Interviewer: What is the target, and where does the antibody sit?

Designer: It is a STAS/SEC14 domain-containing protein from a Betaproteobacteria bacterium. The site spans strands and loops rich in arginine, along with helices that bear glutamates. All structures and binding effects here are computed rather than measured, and may be mistaken.

Interviewer: The target sequence is: MRYKFTMIHDCLRAELVGRESVDETQEFIRAVAAQAQKTRCPRILVWVRRSRPIFKVEQYRISEYFKQLAANREVRVALLADSEEVRAAHEYIEVLARQQGANVRAFREEPPALEWLKAPVLQSQEKR

The starting antibody Fv is: VH: EVQLLESGGGLVQPGGSLRLSCAASGFTLSKAAMNWVRQAPGKGLEWVSSISSGRGNTYYADSVKGRFTISRDNSKNTLYLQMNSLRAEDTAVYYCAGGSLEKLKYVWGQGTTVTVSS VL: DIQMTQSPSSLSASVGDRVTITCRSSQRVSSDLNWYQQKPGKAPKLLIFVADFLESGVPSRFRGSGSETDFTLTISGLQPEDSATYYCQQSYRYPYTFGGGTKVEIK

Computed backbone of the complex, before any changes:
């Protein structure tokens, strides 16, 4: 597993490569949270590159992180993926996040994700 | 080991048709995004077409839209490029290439040559 | 369409040299920039993806950098087997497009 952080367009872009396991996913989530806190950036773009899809079991752990995100409603997380399988998993994650009041959304392309991350709060609540 | 092997190239007259095949081994083709890339003699690389993993959304270069069709047969683990209404400018080596999420690798075939000539 | 401009179109260098190839896109491509190596009569080989991630099995003397529109491939300590043509390619938006290539020759 490899990952990098870049500040672009007033957003924190986190790119993940070669993720294969639950433990790697949790390590990455902790690294993103630490970096977002360090930069004080509430606009987070997560882009999963060339990584194995992780289904079902992981969503209970992700729901625990959603409770933390819901407590900080100014924080928004946009999810992008290079593969259809990971993209489908992100759409399901979006459903779970909505149930817990976390501002997490799945996108197919970067431009609409950046637009949503930077939009005023009322506009960011619209379905894309 | 992850391998791609193209076949089906040859000499064809303008206006003719040809179907290229790309047999995949060492990974499941339907779980990879696949591409056709061509190279005219003495020229650079040109993207031709892509098919996504899973549902198989397809994409084409403007120069081939309406003439070429990308597809795959998951039971044979084989990618295809159906080329219709061929033109002299379609003369090239055709490569298939794609990423294996199972092996986290990107691989190219060795290419198959298409010559469109009178 | 996004045009990719490579520079230089060719270069000649000695074993051990540091060489730099640039690739510039006409529009923003984020980090969706790949580098390929092609030796005469052979298929291309992926070297770098997502601007700066090294493909498995590629020597660490190859390094990618850049984001948005300006990208660089650097070969530190050029080897005889690095004689090849190098292509950049954006995968941000269809149609995917390649640079014109950079031919690297050993003196």
């Amino acid at each position: 597993m490899r990952y990098k952080f870049t500040m672009i367009h007033d957003c924190l872009r986190a790119e993940l490569v070669g993720r294969e396991s639950v433990d790697e996913t949790q390590e990455f989530i902790r690294a993103v949270a630490a970096q977002a806190q360090k930069t004080r950036c509430p606009r987070i773009l997560v882009w999963v590159r060339r990584s194995r899809p992780i289904f079902k079991v992981e969503q209970y752990r992700i729901s625990e992180y959603f409770k933390q995100l819901a407590a900080n409603r100014e924080v928004r997380v946009a999810l992008l993926a290079d593969s259809e399988e990971v993209r489908a998993a992100h759409e399901y994650i979006e459903v779970l996040a909505r149930q817990q009041g976390a501002n997490v959304r799945a996108f197919r392309e970067e431009p609409p994700a950046l637009e949503w991350l930077k939009a005023p709060v009322l506009q960011s609540q619209e379905k894309r | 080991e992850v391998q791609l092997l193209e076949s089906g190239g040859g000499l064809v007259q303008p206006g003719g048709s040809l179907r290229l095949s790309c047999a995949a081994s060492g990974f499941t083709l339907s779980k990879a995004a696949m591409n056709w890339v061509r190279q005219a003699p003495g020229k650079g690389l040109e993207w031709v077409s892509s098919i996504s993993s899973g549902r198989g959304n397809t994409y084409y270069a403007d120069s081939v839209k309406g003439r070429f069709t990308i597809s795959r047969d998951n039971s044979k683990n084989t990618l295809y490029l159906q080329m219709n209404s061929l033109r002299a400018e379609d003369t090239a080596v055709y490569y298939c290439a794609g990423g294996s999420l199972e092996k986290l690798k990107y691989v190219w075939g060795q290419g198959t040559t298409v010559t469109v000539s009178s | 369409d996004i045009q990719m401009t490579q520079s230089p179109s060719s270069l000649s260098a000695s074993v051990g040299d540091r060489v730099t190839i640039t690739c510039r896109s006409s529009q923003r491509v984020s980090s969706d920039l790949n580098w390929y190596q092609q030796k005469p009569g052979k298929a291309p080989k992926l070297l770098i993806f997502v601007a700066d991630f090294l493909e498995s099995g590629v020597p660490s003397r190859f390094r990618g950098s850049g984001s948005e529109t300006d990208f660089t491939l650097t070969i530190s300590g050029l080897q005889p087997e690095d004689s090849a043509t190098y292509y950049c390619q954006q995968s941000y938006r269809y149609p995917y497009t390649f640079g014109g290539g950079t031919k690297v020759e050993i003196k």

How do we name residues?

Designer: H: and L: mark the heavy and light chains, target residues have no prefix, and numbering is sequential along each chain. Each step is compared with the best design so far, the reference.

Interviewer: What happens with L:F53→S, in CDR-L2?

Designer: It is predicted to weaken binding greatly. The phenyl ring rests against R2, K4 and V17, whereas the serine variant cannot be placed reliably. Serine is probably too small and polar to cover the valine and the hydrocarbon stems of the basic residues.

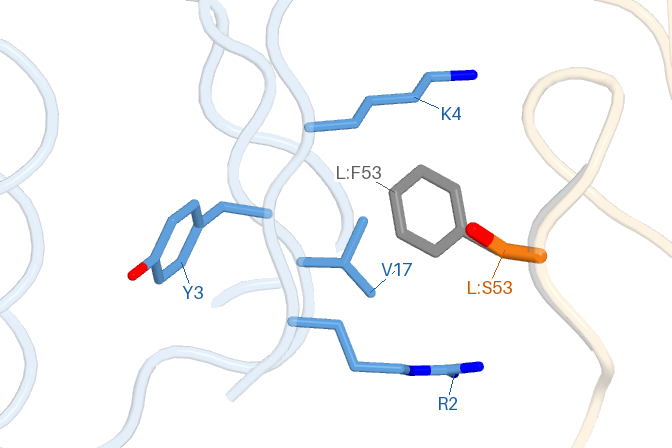
L:F53→S laid onto the earlier pose, with the old side chain gray, the new one orange and target R2, K4 and V17 blue. Here and below, any dashes link polar atoms that lie close in one sampled model; a bond that most other predictions lack is treated as absent in the text.

Interviewer: And L:S31→D, in CDR-L1?

Designer: That variant is far less likely to bind, by the model. Serine hydrogen-bonds to R13, and with aspartate no dependable complex emerges. An acid might seem to suit arginine, but nearby E15 may repel it. The starting design remains the reference.

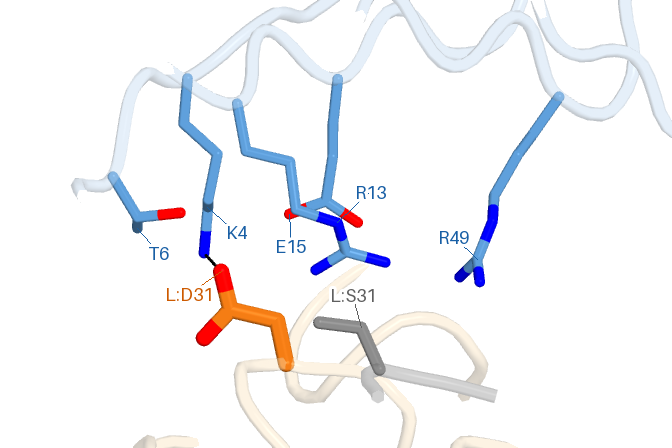
L:S31→D with target R13, E15 and R49.

Interviewer: What about H:G99→H/L:A51→V, in CDR-H3 and CDR-L2?

Designer: The modelled interface improves, and this becomes the reference. Histidine lies against R50, where glycine made no lasting contact, while L:V51 only grazes K4, as alanine did. Meanwhile L:S31 trades its hydrogen bond with R13 for bonds to E15 and R49, and L:S67 also lets go of R13. Covering R50 may help, but neither mutation is tested alone.

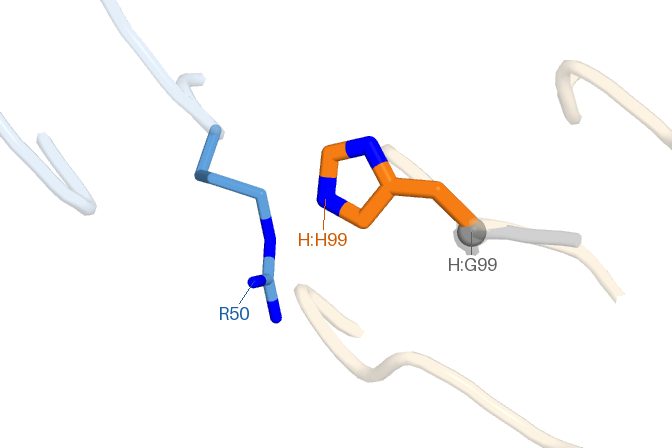
H:G99→H with target R50.

Interviewer: How does H:K31→R fare in CDR-H1?

Designer: Predicted binding is about the same, so lysine stays. Arginine forms a salt bridge to E85, where lysine has no steady partner in this reference. The cost of ordering a flexible side chain may cancel the gain.

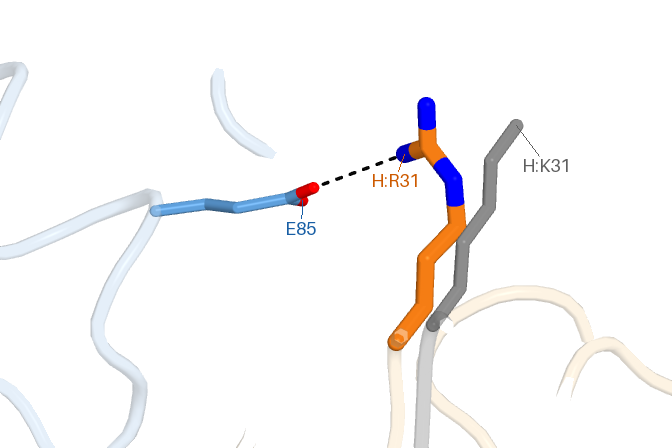
H:K31→R with target E85.

Interviewer: What does L:F53→I/L:E55→Y do in CDR-L2?

Designer: The modelled interface deteriorates sharply, and the pair is dropped. It removes both the ring over R2, K4 and V17 and the acid that pairs with R50. The resulting pose is too uncertain to read, and either loss could be responsible.

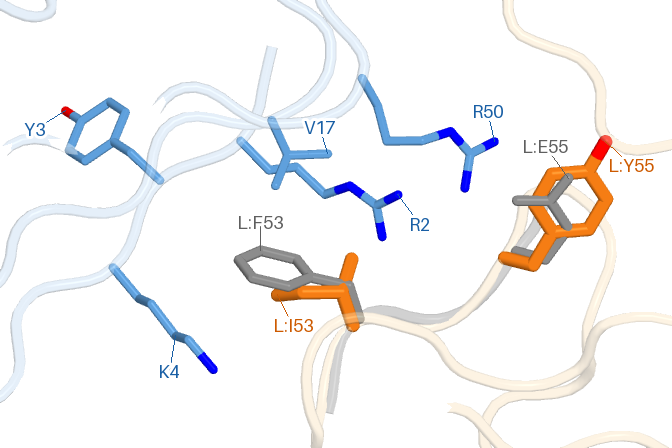
L:F53→I/L:E55→Y laid onto the earlier pose, with target R2, K4, V17 and R50.

Interviewer: And H:L104→I/L:S31→E, in CDR-H3 and CDR-L1?

Designer: This step is predicted to weaken binding severely. Leucine touches G18, E20 and S51 and bonds to R50 through its backbone; isoleucine merely leans on R50. Glutamate replaces serine's hydrogen bonds with salt bridges to K4 and R13, but presses against the like-charged E15. That repulsion would fit the aspartate result, though the isoleucine may share the blame.

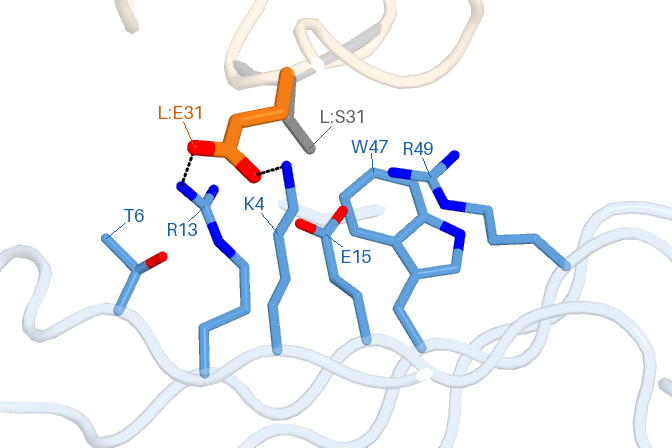
L:S31→E with target K4, R13, E15 and R49.

Interviewer: What comes of H:Y106→D, in CDR-H3?

Designer: By the model, binding is about as likely as before, and the reference stands. Both residues only skim R50, so the added negative charge finds no salt bridge. A backbone hydrogen bond appears between H:E102 and R52, without evident benefit.

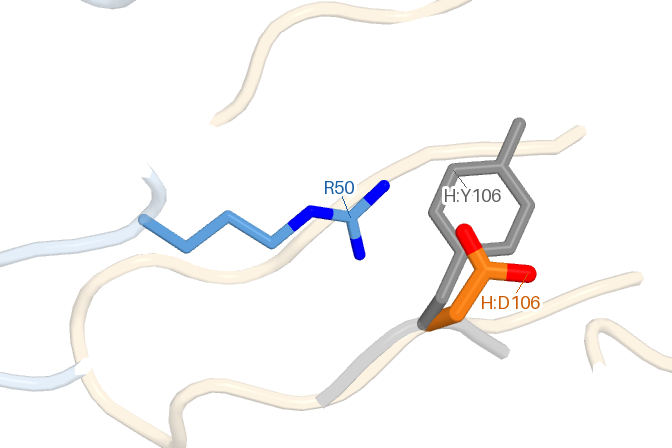
H:Y106→D with target R50.

Interviewer: How about L:Y92→I, in CDR-L3?

Designer: Binding becomes much less likely, by the model. Tyrosine lies along E110 and P111 and hydrogen-bonds to E110. Isoleucine, shorter and without a hydroxyl, holds no stable contact. L:D32 also slips off W47, and L:E68 off I8 and H9, suggesting that tyrosine steadies this whole edge.

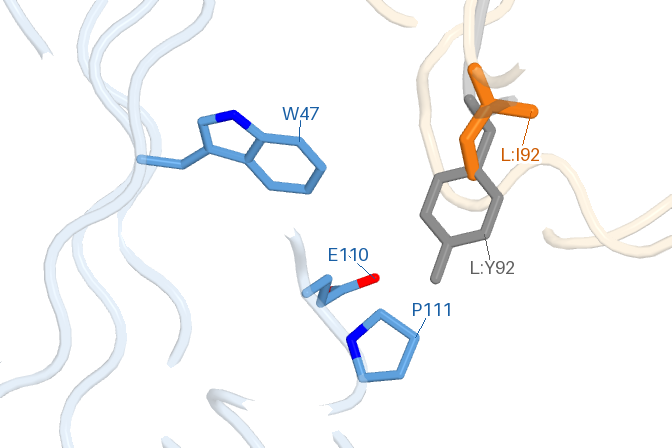
L:Y92→I with target W47, E110 and P111.

Interviewer: And L:S31→T/L:F49→Y, in CDR-L1 and the framework?

Designer: The modelled interface deteriorates, so neither is kept. Threonine preserves the bonds to E15 and R49 and adds close contact with E15, while tyrosine covers V17 and R50 as phenylalanine did. Elsewhere, the backbone bond from L:L54 to R2 disappears and one from H:E102 to R52 forms. These contacts do not clearly explain the decline.

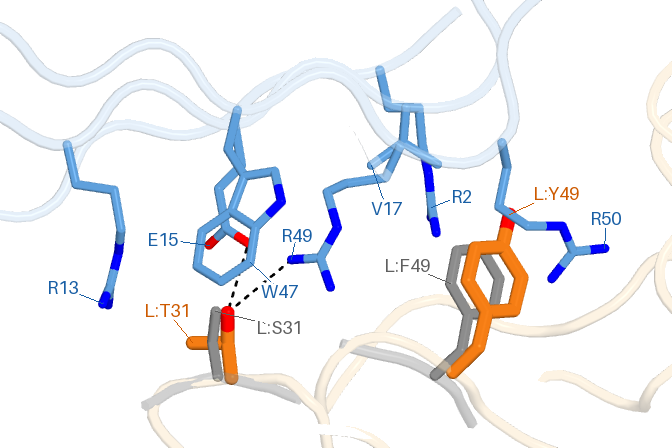
L:S31→T/L:F49→Y with target R2, E15, V17, R49 and R50.

Interviewer: What does L:F53→L do?

Designer: It is predicted to weaken binding. Leucine retains V17 but misses R2 and K4, and L:D52 no longer nestles against K4. Hydrophobicity alone seems insufficient; the broad, flat ring probably matters for spanning all three residues.

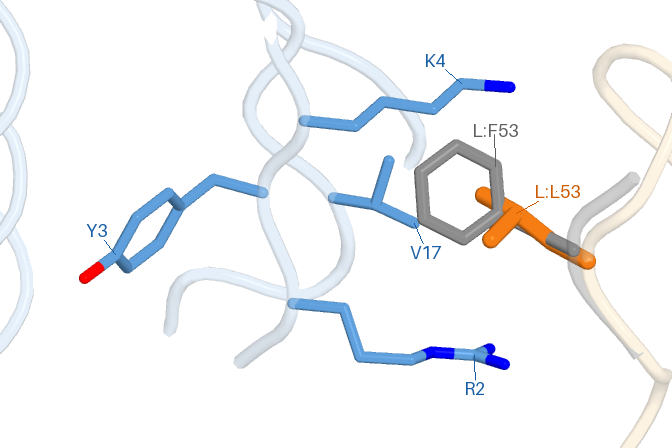
L:F53→L with target R2, K4 and V17.

Interviewer: And next door, L:D52→G?

Designer: The variant is less likely to bind, by the model, so aspartate stays. Its salt bridge to K4 gives way to a glancing touch, and the backbone bond from L:V50 to K4 goes too. The acid plausibly holds that lysine in place, and glycine may also loosen the loop.

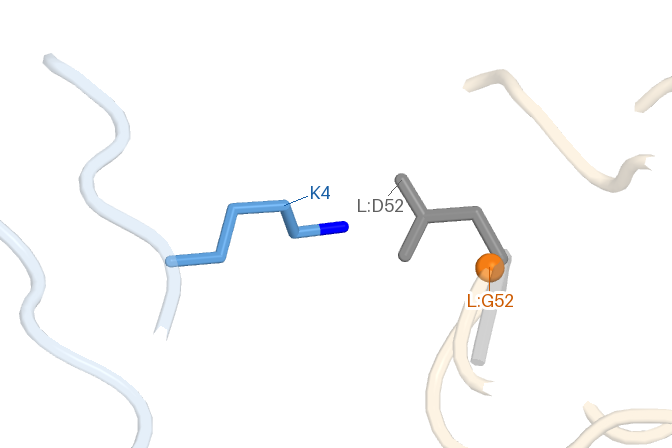
L:D52→G with target K4.

Interviewer: What happens with H:S53→D, in CDR-H2?

Designer: It is predicted to strengthen binding and joins the reference. Serine hydrogen-bonds to E85; aspartate settles against S83 and E84 and bonds to the backbone of E84 and E85. Backbone amides near the start of a helix suit a carboxylate, which may outweigh repulsion from E85. In addition, H:N57 bonds to E84, the H:E102 backbone bonds to R52, and L:Y92 meets W47.

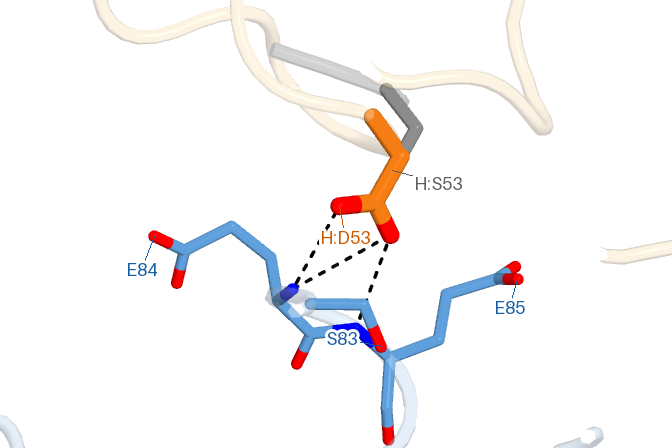
H:S53→D with target S83, E84 and E85.

Interviewer: How does H:S52→A/H:N57→R fare in that loop?

Designer: The modelled interface is about as good as before, and the pair is not adopted. Alanine, like serine, just brushes E84. Arginine gives up asparagine's bond to E84 and approaches the positive R108, so that bond appears dispensable.

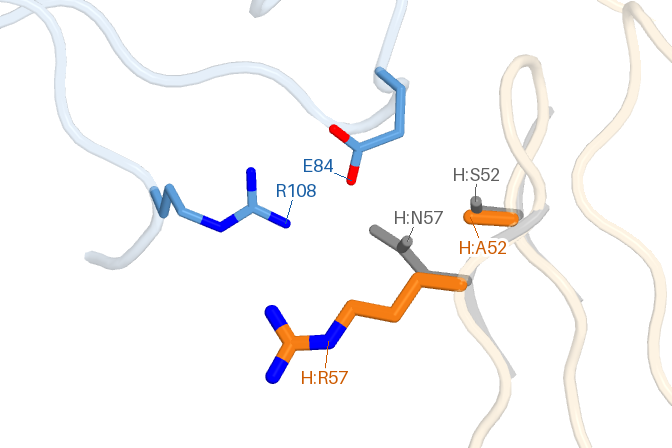
H:S52→A/H:N57→R with target E84 and R108.

Interviewer: And L:L54→H, in CDR-L2?

Designer: Predicted binding hardly changes, and leucine remains. Both residues bond to R2 through the backbone, which presumably makes the side chain less important.

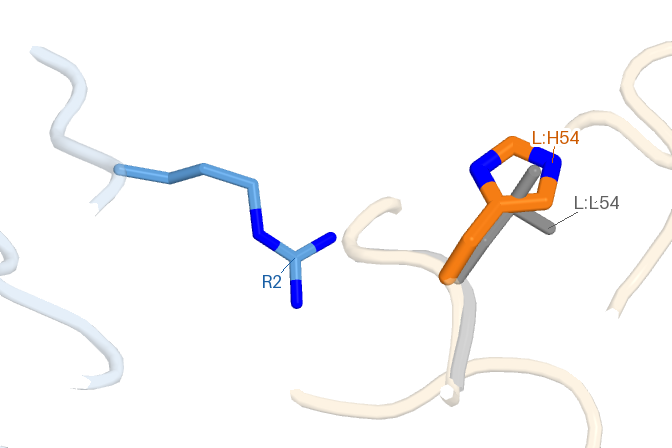
L:L54→H with target R2.

Interviewer: What about H:D53→P, in CDR-H2?

Designer: The modelled interface deteriorates greatly. Proline loses aspartate's hold on S83, E84 and E85, probably because its ring cannot accept hydrogen bonds and constrains the loop. H:N57 also releases E84 and L:Y92 leaves W47, although H:L104 regains its backbone bond to R50.

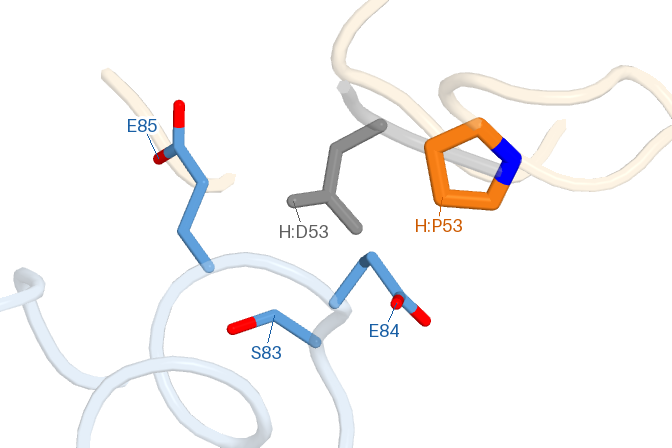
H:D53→P with target S83, E84 and E85.

Interviewer: And L:D32→S, in CDR-L1?

Designer: It is about equally likely to bind, by the model, so the reference holds. Aspartate touches W47 and forms a salt bridge with R49; serine keeps just a hydrogen bond to R49. That may suffice, perhaps helped by the return of the H:L104 backbone bond to R50.

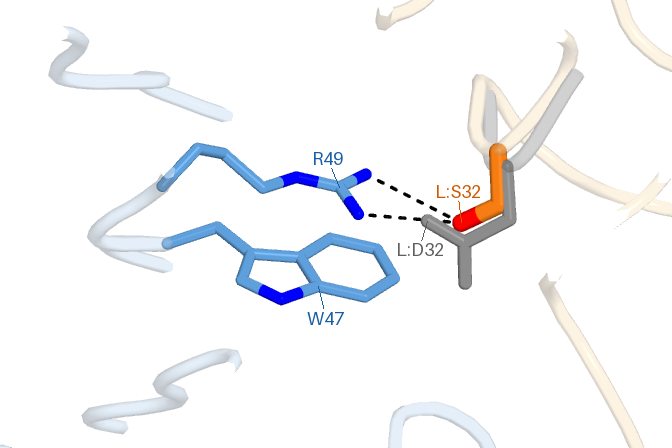
L:D32→S with target W47 and R49.

Interviewer: Which design is best overall?

Designer: The one carrying H:S53→D/H:G99→H/L:A51→V. By the model it is far more likely to bind than the start, and its interface is predicted with confidence. Its sequence is: VH: EVQLLESGGGLVQPGGSLRLSCAASGFTLSKAAMNWVRQAPGKGLEWVSSISDGRGNTYYADSVKGRFTISRDNSKNTLYLQMNSLRAEDTAVYYCAGHSLEKLKYVWGQGTTVTVSS VL: DIQMTQSPSSLSASVGDRVTITCRSSQRVSSDLNWYQQKPGKAPKLLIFVVDFLESGVPSRFRGSGSETDFTLTISGLQPEDSATYYCQQSYRYPYTFGGGTKVEIK

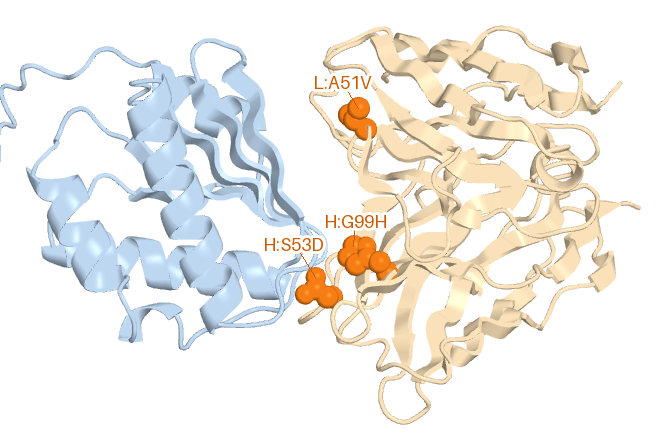
The final complex, with the target pale blue, the binder pale orange and side chains that differ from the start as orange spheres.

Interviewer: So what does this target want from a binder?

Designer: The predictions favor an aromatic ring at L:53 across R2, K4 and V17, tyrosine at L:92 against E110 and P111, and an acid at L:52 for K4. They favor aspartate at H:53 for the backbone of E84 and E85, and a small, neutral hydrogen-bonding residue at L:31. Histidine at H:99, against R50, is supported only together with valine at L:51. Keeping H:L104, L:E55 and L:F49 is prudent, though each changes only within a pair.

They argue against acids at L:31 beside E15, smaller side chains in place of the rings at L:53 and L:92, glycine at L:52 and proline at H:53. Charged as this site is, an extra salt bridge does not reliably improve predicted binding; shape and well-placed hydrogen bonds seem to matter at least as much.